Side-chain swaps in a minibinder against aspartate 1-decarboxylase

The target is aspartate 1-decarboxylase, the enzyme that converts aspartate to beta-alanine. The site considered here consists mostly of strands and loops, and the binder is a helical protein of 82 residues.

Target sequence: MLRTMLKSKIHRATVTCADLHYVGSVTIDADLMDAADLLEGEQVTIVDIDNGARLVTYAITGERGSGVIGINGAAAHLVHPGDLVILIAYATMDDARARTYQPRIVFVDAYNKPIDMGHDPAFVPENAGELLDPRLGVG

Starting binder sequence: GEEEEEEEEASEKLEELADLLFELIEQAEESGDPRAAAAIAFFYEAVMEAIASRNPPDDRARFIRRLERRVNIFRRELERNQ

The two are predicted to dock like this:
């Protein structure tokens, strides 16, 4: 049996540019692509935290170290510079692998620089800006 | 009228944002943080494009609020690193 599992995500990165005049895609700093195990052309789901928009596109490698998260094409009507986004990749794997697979969760600083982190989808590292760990909430 | 005043206020806010972002870029460069400077520069360019009306935002008020949030975050980050 095959399962589609969270492979990786880049959590609460900031959109740096958006341009309607390019082919539909998302441009992602090569450092972030490496940290999230993303290949050029790989399918990426984008969730815009600021407006709730959800869309599916593919990744294009951006300049390494630039912090770029560029929204290209018609998606630029929905996702704007300054928005916080989650970039999500899924992978299909066999059942045995799915039971032990640990996704890559990439957190970034205010400049979209990847912060060294583990594989816990809910963990928020100490210096991840204003990100909150849902398990640390007190009620 | 009111529409002209609101557009003038938005234009003034965009110019203020551009000045603030430029100052933050210079501050990041002086502190030896070129990645911060490059990251902030994306937002300076977005504001300059909005001023020039080459890539205008669909909702100027919302765009301004997003960029004000970015400026405040960048100011705090640069102060923490001094």
């Amino acid at each position: 049996m095959l399962r589609t599992m969270l492979k990786s995500k880049i959590h609460r990165a900031t959109v740096t540019c958006a341009d309607l005049h390019y082919v539909g895609s998302v441009t992602i700093d090569a450092d972030l692509m490496d940290a999230a195990d993303l290949l050029e052309g790989e399918q990426v789901t984008i969730v815009d935290i600021d407006n709730g928009a959800r869309l599916v596109t593919y990744a294009i490698t951006g300049e390494r170290g630039s912090g770029v998260i560029g929204i290209n094409g018609a998606a630029a009507h929905l996702v704007h510079p300054g928005d916080l986004v989650i970039l999500i990749a899924y992978a299909t794997m066999d059942d045995a692998r799915a039971r032990t697979y640990q996704p890559r969760i990439v957190f970034v600083d205010a400049y979209n620089k990847p912060i060294d982190m583990g594989h816990d989808p809910a963990f928020v590292p100490e210096n991840a800006g204003e990100l909150l760990d849902p398990r640390l909430g007190v009620g | 009228g009111e529409e002209e005043e609101e557009e003038e206020e938005a234009s003034e806010k965009l110019e203020e944002l551009a000045d603030l972002l430029f100052e933050l870029i210079e501050q990041a460069e002086e502190s030896g943080d070129p990645r911060a400077a490059a990251a902030i520069a994306f937002f300076y360019e977005a504001v300059m494009e909005a001023i020039a009306s080459r890539n205008p935002p669909d909702d100027r008020a919302r765009f301004i609020r997003r960029l004000e949030r970015r400026v405040n975050i960048f100011r705090r980050e640069l102060e923490r690193n001094q």

The site includes target T14 to A18, S66 to V68, P81 to D83 and A110 to K113, which the binder meets mainly with its second and third helices. All structures and outcomes here are computed predictions, and none comes from an experiment. Each mutant is made from, and compared with, the best design so far, called the working design.

1. F74D replaces a helix 3 phenylalanine that rests against target Y111. The swap is predicted to impair binding. No reliable model of the complex emerges, but a short, charged side chain is probably a poor substitute for a ring beside the tyrosine.

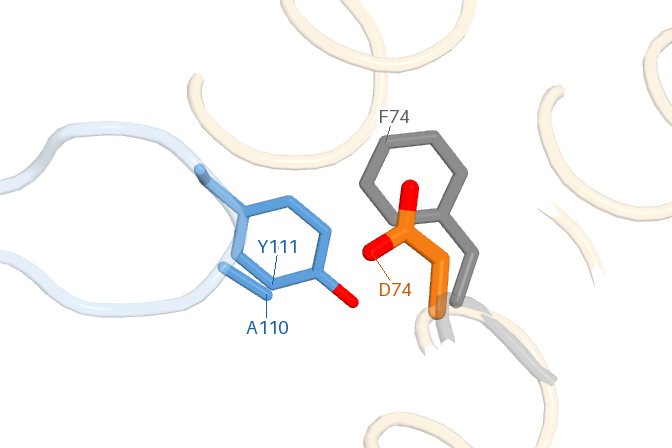
F74D, overlaid on the earlier pose near target A110 and Y111, with the old side chain gray, the new one orange and target residues blue. In every panel, a dashed line is a polar contact in that particular model; the text counts only contacts that most of the models share.

2. A36I, R62A and L67I come together. Binder A36 lies against target Y111, R62 grazes target D50 and N51, and L67 grazes target P81. The predicted effect is neutral, so the working design stays. I36 still meets the tyrosine, while A62 and I67 make no lasting contact. Binder F43 gains target P81 and binder D58 hydrogen-bonds to target H77, without evident net benefit.

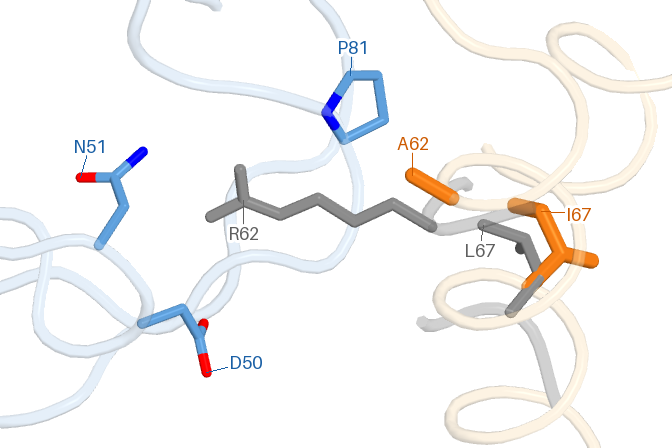
R62A and L67I beside target D50, N51 and P81.

3. A38W, A39W and F42T alter helix 2, where A38 has no stable partner, A39 touches target Y111, and F42 covers target T16, S66 and V68. This mutant is expected to reduce affinity, and its placement on the target is uncertain. The tryptophans may crowd the interface, or threonine may leave a gap; the effects cannot be separated.

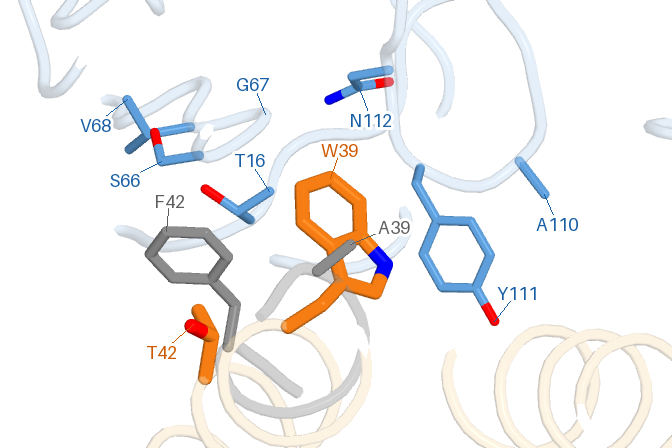
A39W and F42T among target T16, S66 to V68 and A110 to N112.

4. I40L, A46G and R76Y change a residue that brushes target Y111, one that sits against target P81, and one without a persistent contact, respectively. The predicted effect is negative, with no dependable complex to inspect. Glycine may loosen helix 2, although either other swap could contribute.

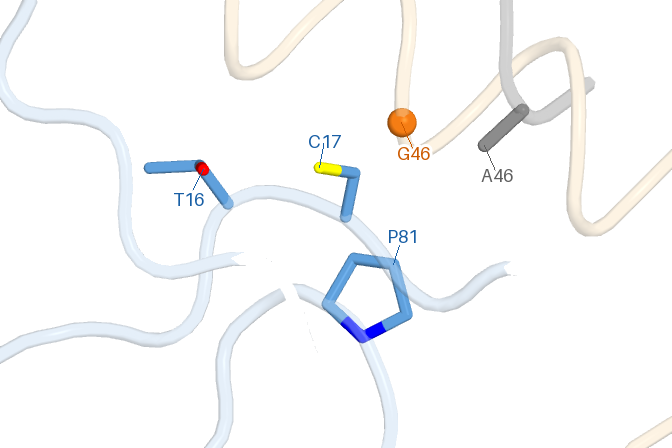
A46G near target T16, C17 and P81.

5. F43Y adds a hydroxyl to the helix 2 ring that lies over target T14, V15, T16 and G82. It is predicted to be strongly deleterious. The binder can no longer be placed with confidence, perhaps because the hydroxyl finds neither room nor a hydrogen-bond partner.

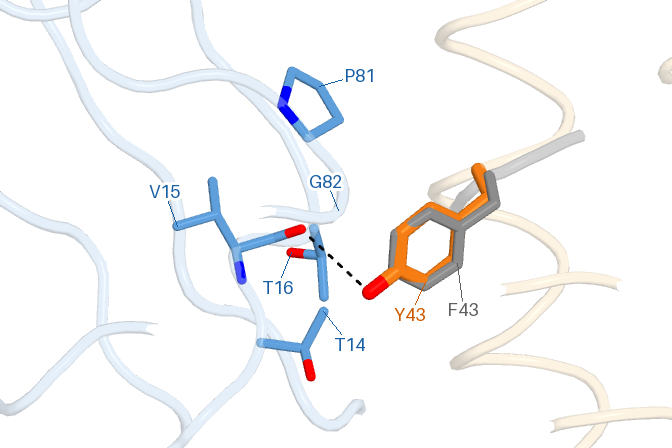
F43Y with target T14 to T16, P81 and G82.

6. F74W enlarges the binder ring next to target Y111. Affinity is expected to fall sharply, and no trustworthy pose results. Since aspartate also fares poorly here, the position seems to need phenylalanine's size and shape as well as its nonpolar character.

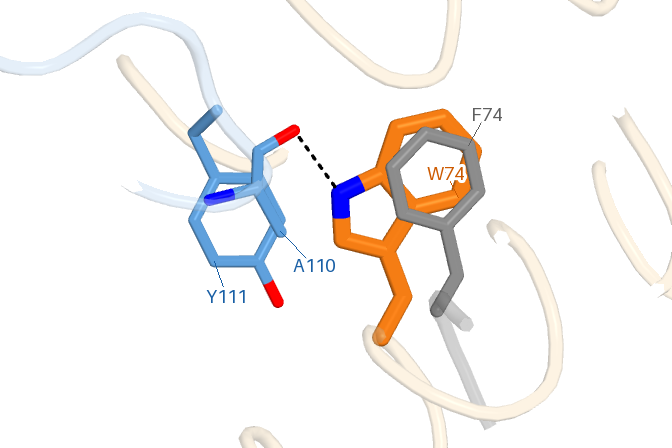
F74W beside target A110 and Y111.

7. A39V adds two methyl groups to the helix 2 alanine touching target Y111. The swap is predicted to improve binding greatly, and this mutant becomes the working design. V39 keeps the tyrosine and also reaches target G67, suggesting that it fills a small space between two target loops. Binder R35 gains target G67 and a hydrogen bond to the target Y111 backbone. Meanwhile, binder F43 trades target V15 for P81, which binder A46 releases.

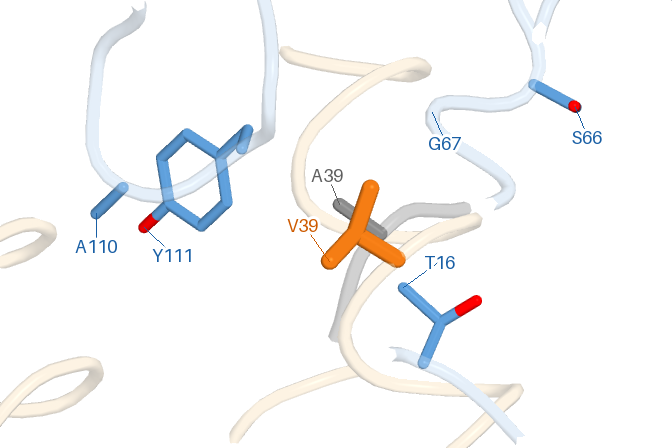
A39V amid target T16, S66, G67, A110 and Y111.

8. F42L, F43H and N55A are combined. Binder F42 contacts target T16, C17, S66 and V68; F43 contacts target T14, T16, P81 and G82; and loop residue N55 hydrogen-bonds to the target A18 backbone. The predicted effect is strongly negative. No convincing complex is modelled, possibly because nonpolar surface and a hydrogen bond are removed at once.

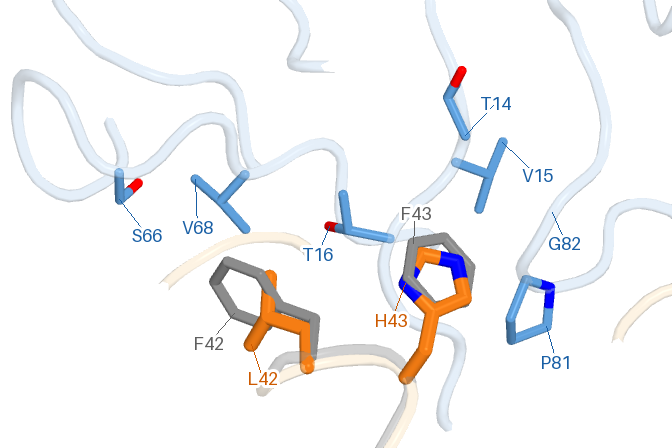
F43H and F42L, overlaid on the earlier pose near target T14 to T16, S66, V68, P81 and G82.

9. R66T, R69Y and R70N replace three helix 3 arginines. R66 leans on target H80, R69 forms a salt bridge with target D50, and R70 touches target T14 and G82, hydrogen-bonding to the former. Together they are predicted to impair binding. T66 meets target G82 and N70 bonds to its backbone, but Y69 finds no regular partner. Losing the salt bridge and the reach to target T14 may outweigh gains elsewhere, at target H77, H80 and P81.

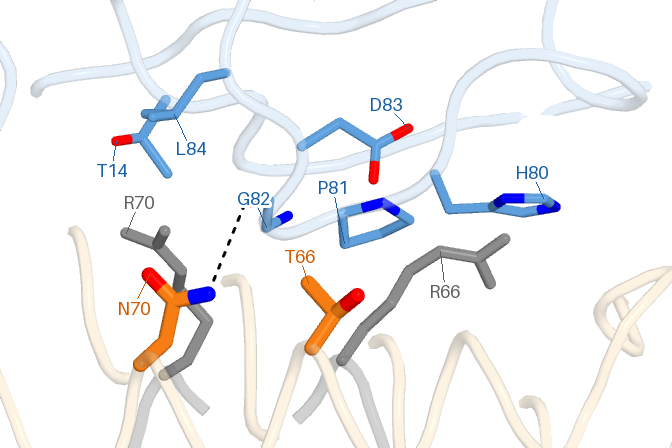
R70N and R66T with target T14 and H80 to L84.

10. L24Q, A46S and L67M place one swap in each helix. Neither L24 nor A46 now contacts the target consistently, and L67 only skims target P81. The mutant is expected to enhance affinity, and all three swaps are carried forward. M67 settles against the proline, S46 lightly touches target T16 and P81, and Q24 stays out of contact. Flexible methionine may fit the proline ring better, though its contribution is not isolated.

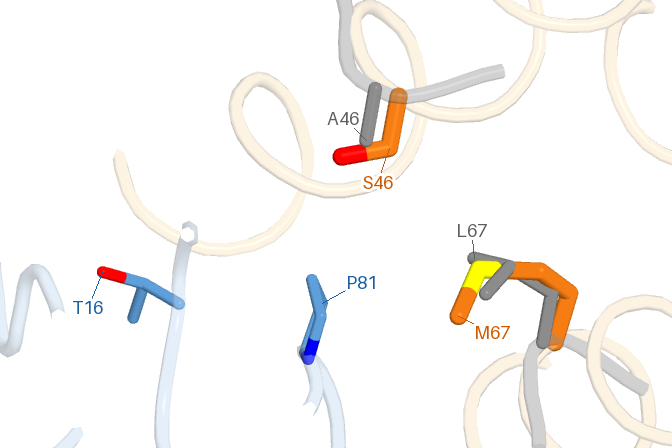
L67M and A46S next to target T16 and P81.

11. F43L exchanges the binder ring spanning target T14, T16, P81 and G82 for a smaller, branched side chain. It is predicted to be deleterious. Leucine retains only target T16 and P81, and binder R70 loses a hydrogen bond to the target G82 backbone, although binder R66 gains a salt bridge with target D83. Taken with F43Y, this suggests that the patch suits a flat, wholly nonpolar ring.

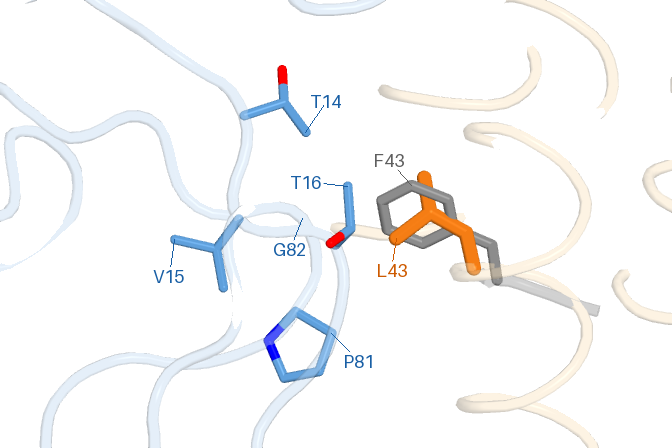
F43L over target T14 to T16, P81 and G82.

12. D33Q removes the charge from a binder loop residue in marginal contact with target Y111. Predicted binding is essentially unchanged, and the swap is not kept. Q33 has no settled contact and binder I40 loses its hold on the tyrosine, so both contacts appear dispensable.

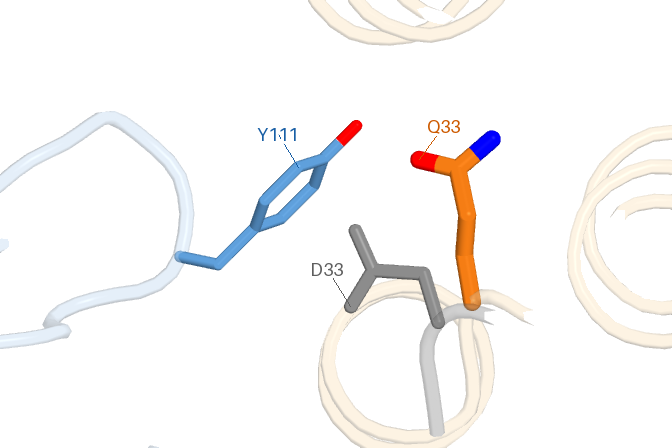
D33Q near target Y111.

13. F42L, now alone, replaces the ring lying across target T16, C17 and V68. It is expected to reduce affinity substantially. Leucine keeps target T16 and V68 but misses C17. Binder R35, V39 and F43 also lose packing against target Y111, G67 and P81, respectively. This wider loosening may explain the cost in this design, despite new hydrogen bonds to the backbone of target G65 and T16.

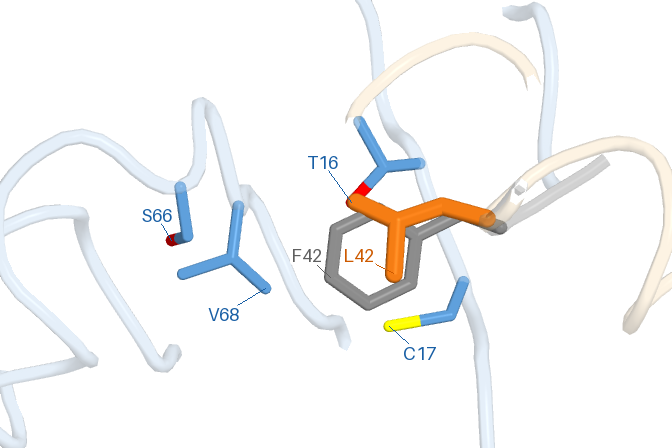
F42L with target T16, C17, S66 and V68.

14. P34E, R69K and R70M are made together. Binder P34 has no regular contact, R69 pairs with target D50, and R70 both touches and hydrogen-bonds to target T14 and G82. The predicted effect is positive, making this the working design. M70 preserves the packing without the hydrogen bonds, K69 exchanges the salt bridge for a bond to the target G82 backbone, and E34 remains unengaged. Position 70 may need length and nonpolar surface more than charge, but no single swap can be credited.

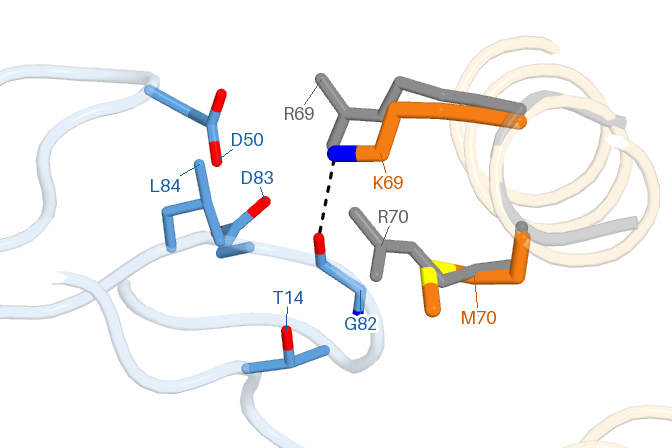
R70M and R69K near target T14, D50 and G82 to L84.

15. F42L is made in the updated working design, where the ring contacts target T16, C17, S66 and V68. Here it is predicted to be neutral, and phenylalanine stays. Leucine again holds only target T16 and V68, while binder N55 gains target D19. The neighboring losses of mutant 13 do not recur, so the cost seems to depend on the surrounding sequence, for reasons the contacts do not reveal.

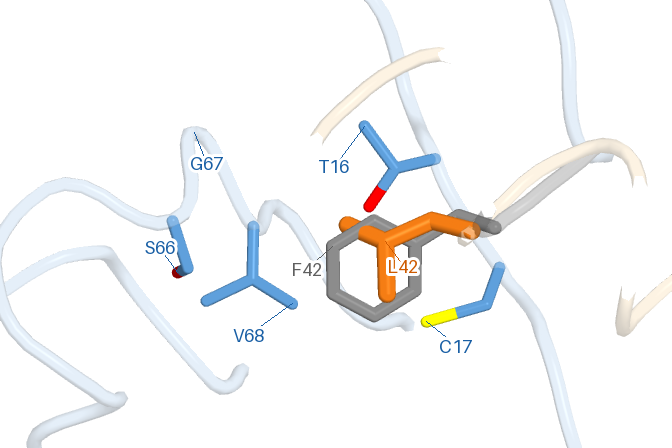
F42L beside target T16, C17 and S66 to V68.

16. E3D and E49Q accompany F42L. Neither binder glutamate engages the target steadily, while F42 covers target T16, C17, S66 and V68. Little change in affinity is expected, and none is adopted. L42 keeps target T16 and V68, and binder A38 loses target S66. Small gains may compensate: binder Q49 grazes target D19, binder N55 rests against it, and binder R35 bonds to the target G65 backbone.

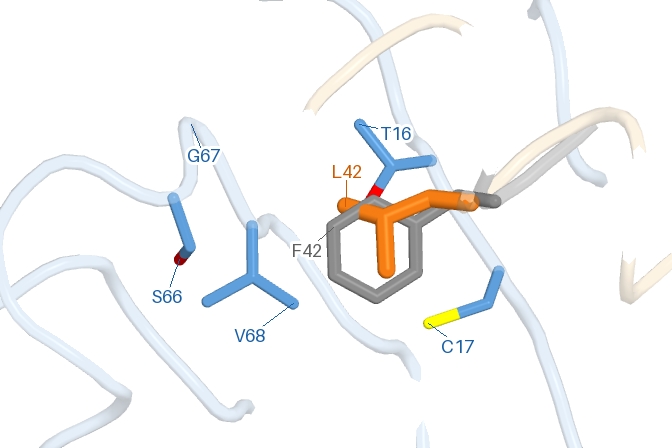
F42L among target T16, C17, S66, G67 and V68.

17. D19G changes the binder's own D19, a helix 1 residue away from the interface. The predicted effect is neutral, leaving the working design as it is. G19 is likewise out of contact, which probably explains the tolerance, although binder F42 slips off target S66.

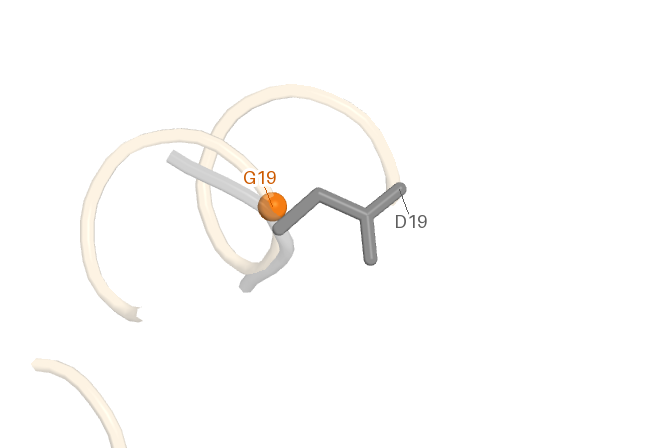
D19G in the binder, with no target residue close enough to show.

The best design overall is mutant 14, carrying L24Q, P34E, A39V, A46S, L67M, R69K and R70M. It is predicted to bind far better than the starting design, and its interface is modelled with confidence.

Final binder sequence: GEEEEEEEEASEKLEELADLLFEQIEQAEESGDERAAAVIAFFYESVMEAIASRNPPDDRARFIRRMEKMVNIFRRELERNQ

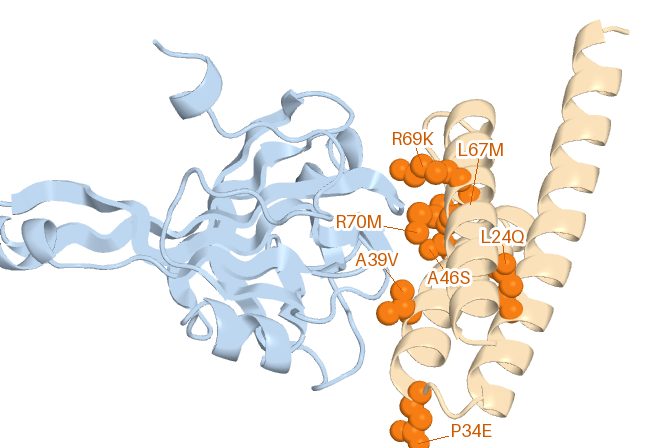
The final complex, with the target pale blue, the binder pale orange and side chains that differ from the start as orange spheres.

Against this target, the predictions favor closely fitted nonpolar side chains on helices 2 and 3. The clearest preferences are valine at binder position 39, between target G67 and Y111; phenylalanine at 43, over target T16, P81 and G82; and phenylalanine at 74, against target Y111. Phenylalanine is also the safer choice at 42, where leucine ranges from neutral to very costly. Methionines at 67 and 70 cover target P81, T14 and G82, though their support comes only from combined swaps.

Polar contacts surround this core in the final model, none of them tested by a single swap. Binder R35 forms salt bridges with target D29 and D31, binder D58 bonds to target H77, and binder N55, R66 and K69 bond to the target backbone at A18, P81 and G82. The predictions argue against tyrosine or leucine at 43 and aspartate or tryptophan at 74. With less certainty about the swap responsible, they also disfavor combinations that put tryptophans at 38 and 39, glycine at 46, or short polar residues at 66 and 70.